Redesigning a nanobody against a DUF1934 protein

The target is a DUF1934 domain-containing protein from Erysipelothrix sp. HDW6A.

Target sequence: MFNLIITITQKNSDDTTTLTDSHGSILNVDPSYLRILYTEPEGASVVLDVYEDEVSMKRHDTWLTQSVFHKSERTELIVSNEHGIVKFDVDVVSMRREENLLYIKYHLSQNNQHVDELEFECIWEPEE

Starting nanobody, numbered sequentially along the chain: QVQLVESGGGLVQPGGSLRLSCVASGFPLSVFDVNWFRQAPGKEREFVAGVGGLSGSTYYADSVKGRFTVSRDDAKNTVYLQMNSLKPEDTGVYYCKREFPPLFITLWGQGTQVTVSS

A model of the two together, with the target as the first chain:
Amino acid sequence: MFNLIITITQKNSDDTTTLTDSHGSILNVDPSYLRILYTEPEGASVVLDVYEDEVSMKRHDTWLTQSVFHKSERTELIVSNEHGIVKFDVDVVSMRREENLLYIKYHLSQNNQHVDELEFECIWEPEE
Amino acid sequence: QVQLVESGGGLVQPGGSLRLSCVASGFPLSVFDVNWFRQAPGKEREFVAGVGGLSGSTYYADSVKGRFTVSRDDAKNTVYLQMNSLKPEDTGVYYCKREFPPLFITLWGQGTQVTVSS
């Protein structure tokens, strides 16, 4: 496994951009599967499992966030902590994977009401 | 249309009170953190007060503790900021912001002017 810098860019519908540099690694890459693991500067741990038609995410800090992003099927995003559980519906608008990049644009809704539209970009490169 | 609209600002004398409202439309507010910020001329936005979505906990900047109270009415999809004992230093544009930190979701309102002056 390599020590990598993993840069996450997230943009919401209010054009607010969040950029986070994390340290991480990639496990057991083949054409059909990629696992990306990283720890955010504030201590959250993230696992991304990247398949041909979907990406699953588990993010753990004081919250546990679990989601599936599927190219063509509506899925759920679930966030939980000691106070309760929140569920959103996820619809992917576009998703692409390149040699060192993962991009997902998706809509979140709740009870058939639009909540936000987000762009998630994950870029990885060797540390140093 | 997903938006936050602040209201209740105005001109008030030192020692006076105002109640600001932040009304959400197009989405349910109850799961989101809602934070109030203010911006004085020539300064950056600063945190004032907030309420946690799931926790319901309230938080205050030191400069407003004991004078300001934040509250939430989920039936009206509204968060309030009660501002008492107002000072000239409280002058600025007050913004509400919904946040959902696990997903980095944010939305700002347009702001409402508060002016504390004799």

All structures and binding effects here come from evaluating computer models of the interface, not from measurement.

What happens when the starting nanobody takes two CDR3 mutations, R98K and L103F?

Prediction: The pair ranks far worse, and the starting design remains the baseline. Binder R98 originally forms a salt bridge with target D116 and a hydrogen bond to the backbone of V115. Binder L103 rests against target L77 and F88, with its backbone hydrogen-bonded to Q10. The mutant cannot be placed reliably on the target, so its contacts are unknown, and neither mutation can be singled out.

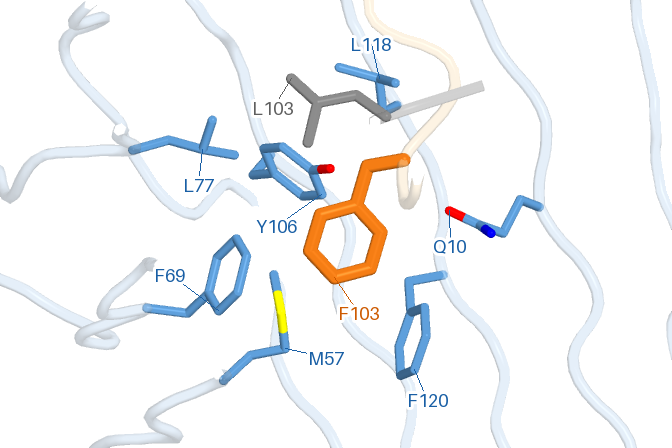
L103F near target Q10, L77 and Y106, with the old side chain in gray, the new one in orange and target residues in blue. Here and below, any dashes link polar atoms that lie close in one sampled model; only those that persist from model to model count as bonds in the text.

How does T106R, also in CDR3, affect the complex?

Prediction: It is predicted to be beneficial and is carried into the baseline. The threonine only grazes target N12, D14 and D116, whereas the arginine lies against T16 and hydrogen-bonds to T18. Binder P28 also gains contact with target V115. A long side chain with a polar tip probably suits this strand because it can both cover the threonines and reach a hydrogen-bond partner.

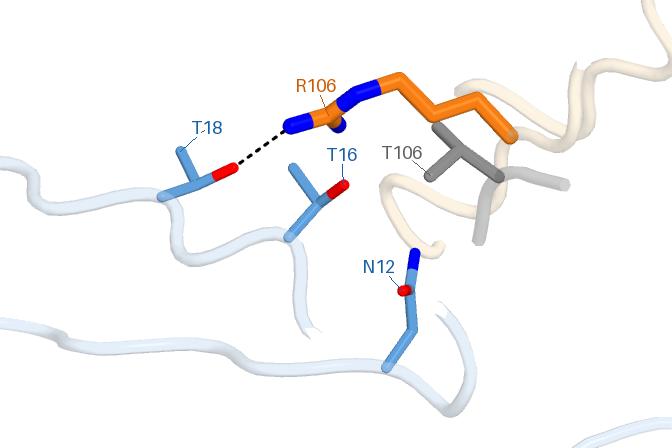
T106R beside target N12, T16 and T18.

With R106 in place, what follows from V31P in CDR1 together with I105G in CDR3?

Prediction: This step is strongly deleterious in the model and is dropped. In the baseline, binder V31 touches target V86 and F88, and binder I105 touches L118. No dependable bound structure emerges for the mutant. Proline restricts a backbone, while glycine loosens it and removes a hydrophobic side chain, so either could be responsible.

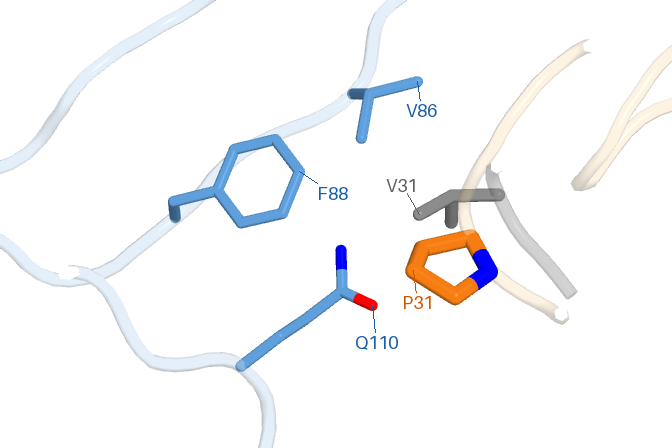
V31P near target V86, F88 and Q110.

Suppose S55H in CDR2 is combined with R98K in CDR3. How does the design fare?

Prediction: It ranks far below the baseline, which stands. Binder S55 normally sits against target H83 in a loop, and R98 bonds to target V115 and D116. Again the binding mode is unresolved. R98K also appears in the first step, suggesting that lysine keeps the charge but cannot reproduce arginine's hydrogen bonding. It is never tested alone, however, so this remains an inference.

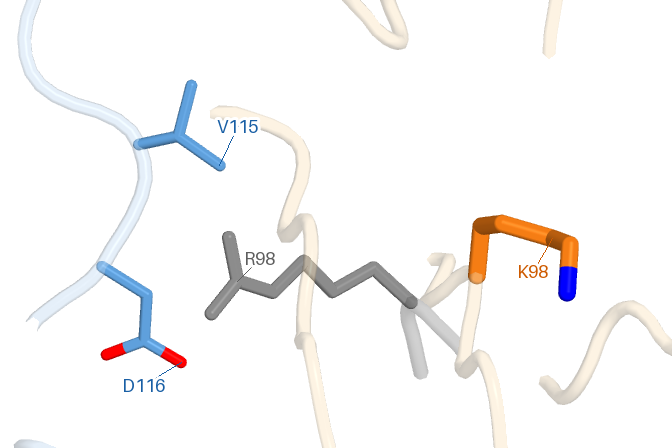
R98K next to target V115 and D116.

What does G26Y do in CDR1?

Prediction: It is predicted to be neutral and is not adopted. Glycine and tyrosine alike make only glancing contact with target H114. The added ring apparently finds little to interact with at this edge of the interface.

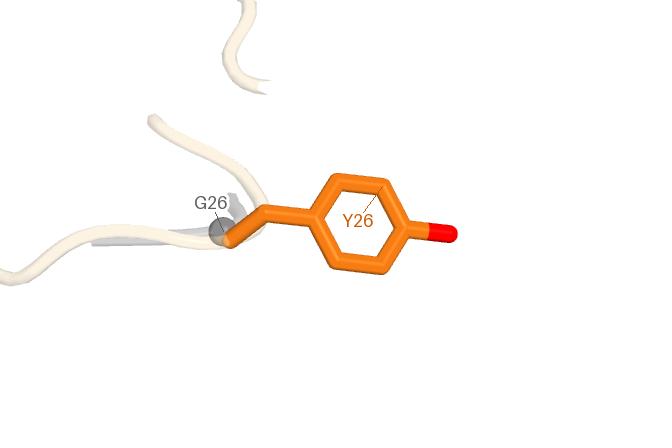
G26Y, with no target residue close enough to be drawn.

Back in CDR3, what is the effect of P102E?

Prediction: The mutation is predicted to destabilize the complex, so proline stays. Binder P102 nestles against target W63 and V79. Glutamate touches R59 and W63 and hydrogen-bonds to the latter, but it leaves V79 and comes close to the like charge of target D61. Binder L103 trades target F88 for T65, and binder F104 loses target R59. Repulsion and disturbed packing plausibly outweigh the new hydrogen bond.

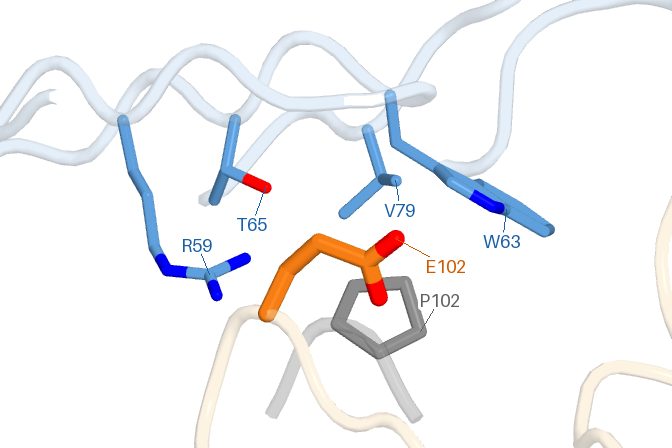
P102E among target R59, W63, T65 and V79.

How does L103F perform as the only change to the baseline?

Prediction: It ranks worse and is set aside. The leucine contacts target L77 and F88. Phenylalanine keeps L77 and reaches target M57, T65 and Y106, but gives up F88. Target R59 gains a hydrogen bond to the backbone of binder P102 and loses its contact with binder F104. The ring may shift the loop into a less favorable fit, even though it touches more of the target.

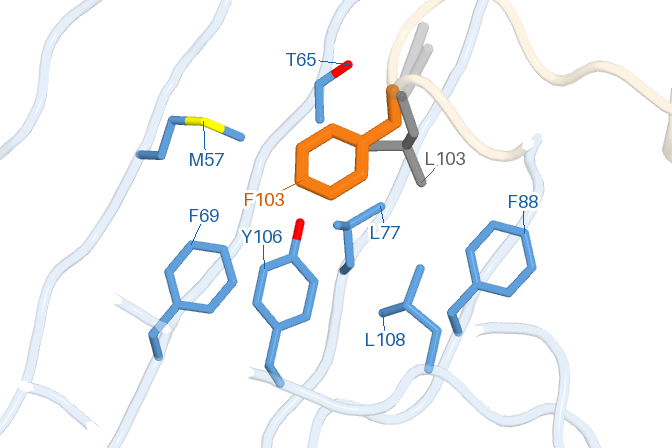
L103F among target M57, T65, L77, F88 and Y106.

And what about P102F, one position earlier?

Prediction: A large destabilization is predicted, leaving the baseline unchanged. Proline's fit against target W63 and V79 gives way to a complex too uncertain to interpret. Since both a charged and an aromatic replacement rank lower, this site probably favors proline's compact shape or the constraint it puts on the loop.

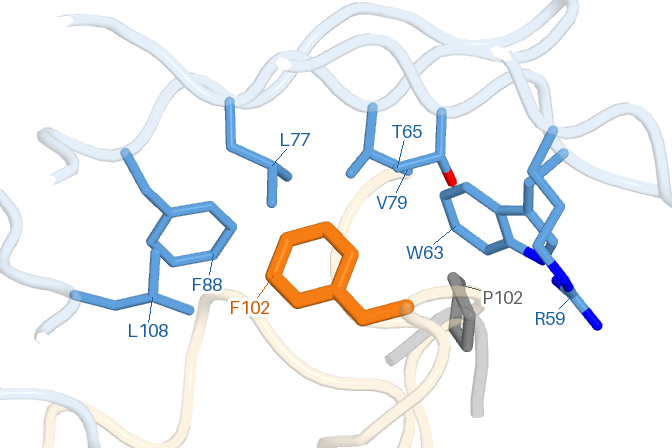
P102F near target W63, V79 and F88.

In CDR1, what comes of F27W?

Prediction: Tryptophan is predicted to be deleterious and is not kept. It preserves phenylalanine's contact with target V115 and adds F88, while binder F104 picks up target T17. However, binder V31 loses target F88, binder F32 loses target V115, and the salt bridge from binder R98 to target D116 disappears. The larger ring seems to gain its contact at its neighbors' expense.

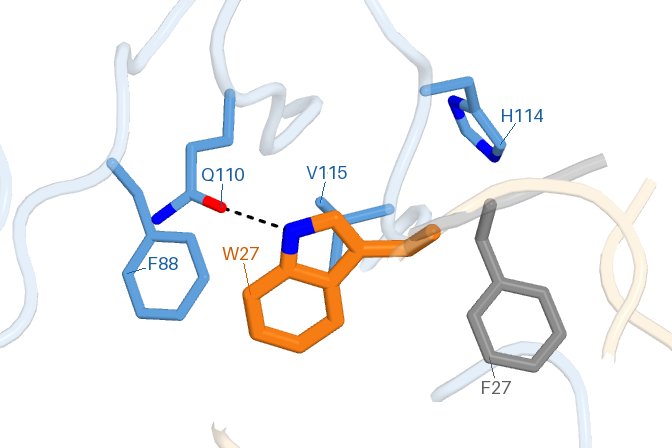
F27W beside target F88, H114 and V115.

How does the CDR3 mutation F104M compare?

Prediction: The baseline ranks better than this variant and is retained. Phenylalanine lies against target Q10 and R59. Methionine keeps Q10, touches T18 and makes a backbone hydrogen bond to N12, but leaves R59. In CDR1, P28 and V31 lose target V115 and F88, respectively. A flat ring may cover the long side chains of glutamine and arginine better than a flexible methionine does.

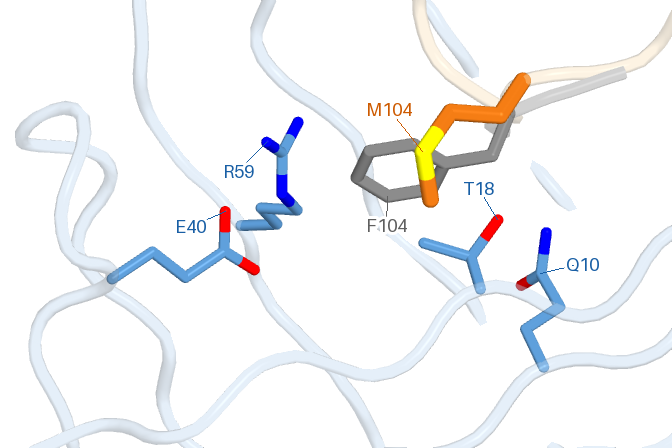
F104M near target Q10, T18 and R59.

What if G26N in CDR1 is paired with L107G in CDR3?

Prediction: The pair ranks far better, and both mutations join the baseline. Locally, little changes: binder position 26 still just brushes target H114, and position 107 skims D14 and now T16. Elsewhere, binder R98 gains a salt bridge with target D14, binder I105 meets N12, and binder L103 swaps F88 for L118. Binder V31 and F100 both lose target V86. Glycine may let CDR3 settle differently against the D14 loop, but the credit cannot be divided between the mutations.

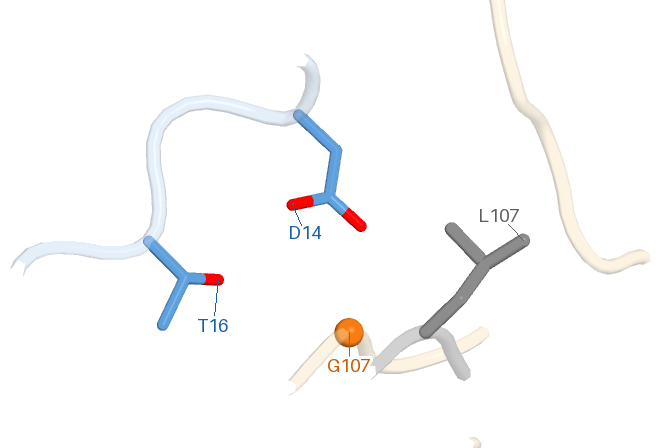
L107G beside target D14 and T16.

On this baseline, what results from F27L in CDR1 plus S55N in CDR2?

Prediction: Together they are predicted to be highly deleterious, and neither is kept. Leucine still touches target V115 as phenylalanine does, but asparagine largely loses serine's contact with target H83. Binder L103 also parts from target L118. These modest changes do not fully explain so large a drop, or show which mutation causes it.

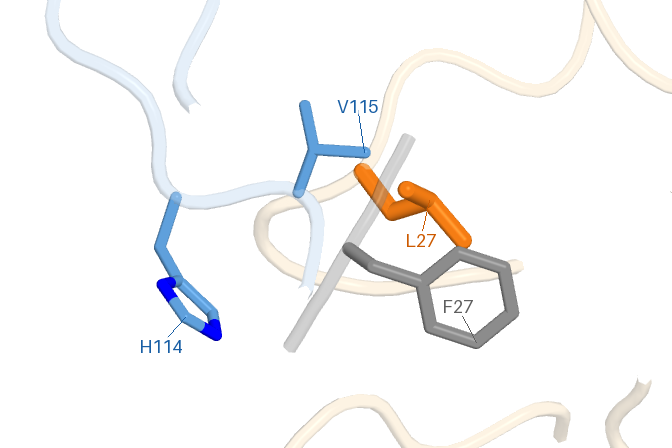
F27L next to target H114 and V115.

How do L54Y in CDR2 and F100L in CDR3 work together?

Prediction: The design ranks much worse and is discarded. Binder L54 spans target W63 and V86, but tyrosine holds only V86. Binder F100 spans target V79 and F88, but leucine holds only F88. Although binder I105 gains target D116, binder F27 loses V115 and binder L103 loses L118. Both mutations thin the coverage of a hydrophobic surface, and either may contribute.

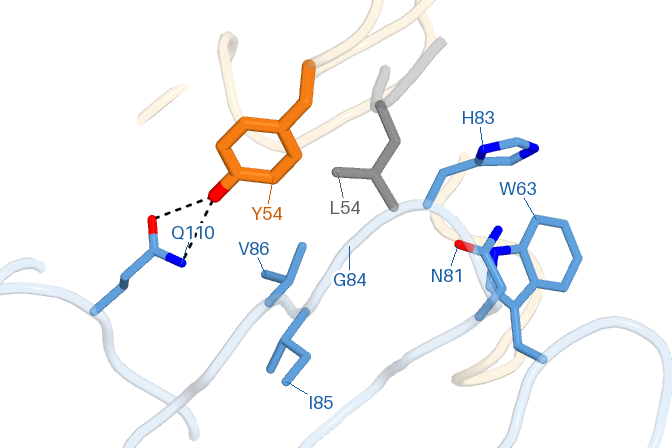
L54Y near target W63, H83 and V86.

What is the outcome of S55V in CDR2 with G107A in CDR3?

Prediction: They are predicted to destabilize the complex greatly, so the baseline holds. Valine maintains serine's contact with target H83, and alanine presses on target D14 where glycine hardly reaches. Binder L103 and I105 lose target L118 and N12, contacts that arrived with N26 and G107. This fits a need for glycine at 107, although S55V could also be at fault.

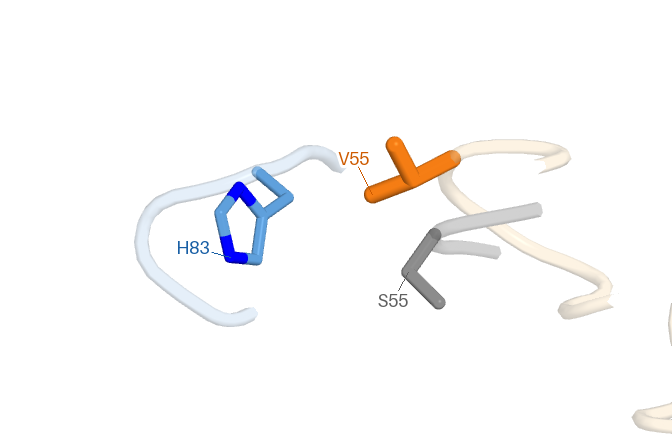
S55V beside target H83.

What does L103A do in CDR3?

Prediction: Alanine ranks far worse, and leucine is retained. Leucine bridges target L77 and L118, while alanine reaches only L77. Binder F27 and P28 lose target V115, and binder R98 loses its D14 salt bridge. New contacts from binder V31 to V86, binder F100 to W63 and binder R98 to the V115 backbone apparently do not compensate. With phenylalanine also disfavored, a medium-sized hydrophobic side chain seems to fit best.

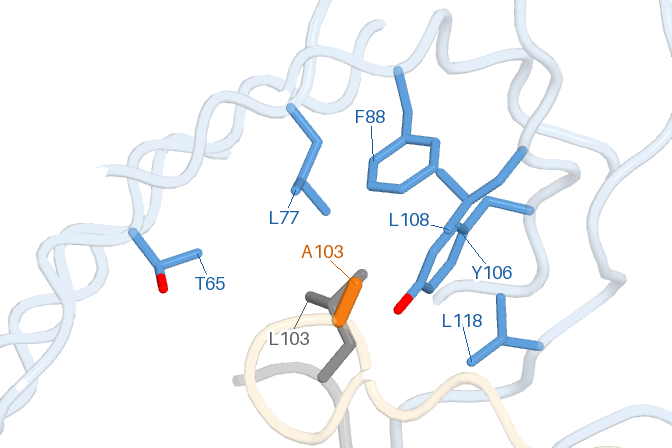
L103A among target L77, F88 and L118.

The best design overall carries G26N, T106R and L107G. It ranks far better than the start, and its interface is predicted with confidence.

Final sequence: QVQLVESGGGLVQPGGSLRLSCVASNFPLSVFDVNWFRQAPGKEREFVAGVGGLSGSTYYADSVKGRFTVSRDDAKNTVYLQMNSLKPEDTGVYYCKREFPPLFIRGWGQGTQVTVSS

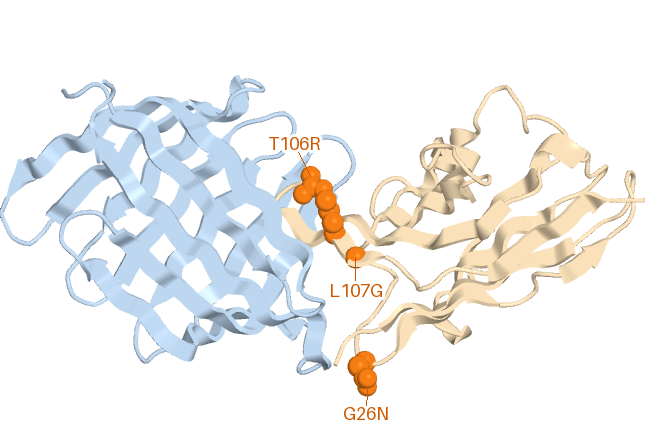
The final complex, with the target in pale blue, the binder in pale orange and side chains that differ from the start as orange spheres.

Against this target, the predictions favor a CDR3 that covers hydrophobic strand residues with well-fitted side chains: F100 on target V79 and F88, compact P102 on W63 and V79, and medium-sized L103 on L77 and L118. Aromatic F104 lies over target Q10, T18 and R59, and aliphatic I105 meets N12 and L118. Arginines serve the polar side, with R98 pairing with target D14 and D116, and R106 bonding to N12, T16 and T18. Glycine at binder position 107 is favored in combination with N26.

In the other loops, the models support keeping binder F27, P28 and F32 around target V115, L54 against W63 and V86, and small S55 beside H83, though only position 27 is varied alone. They argue against a negative charge near target D61, larger rings at binder positions 27, 102 and 103, alanine at 103, methionine at 104 and, less certainly, lysine at 98.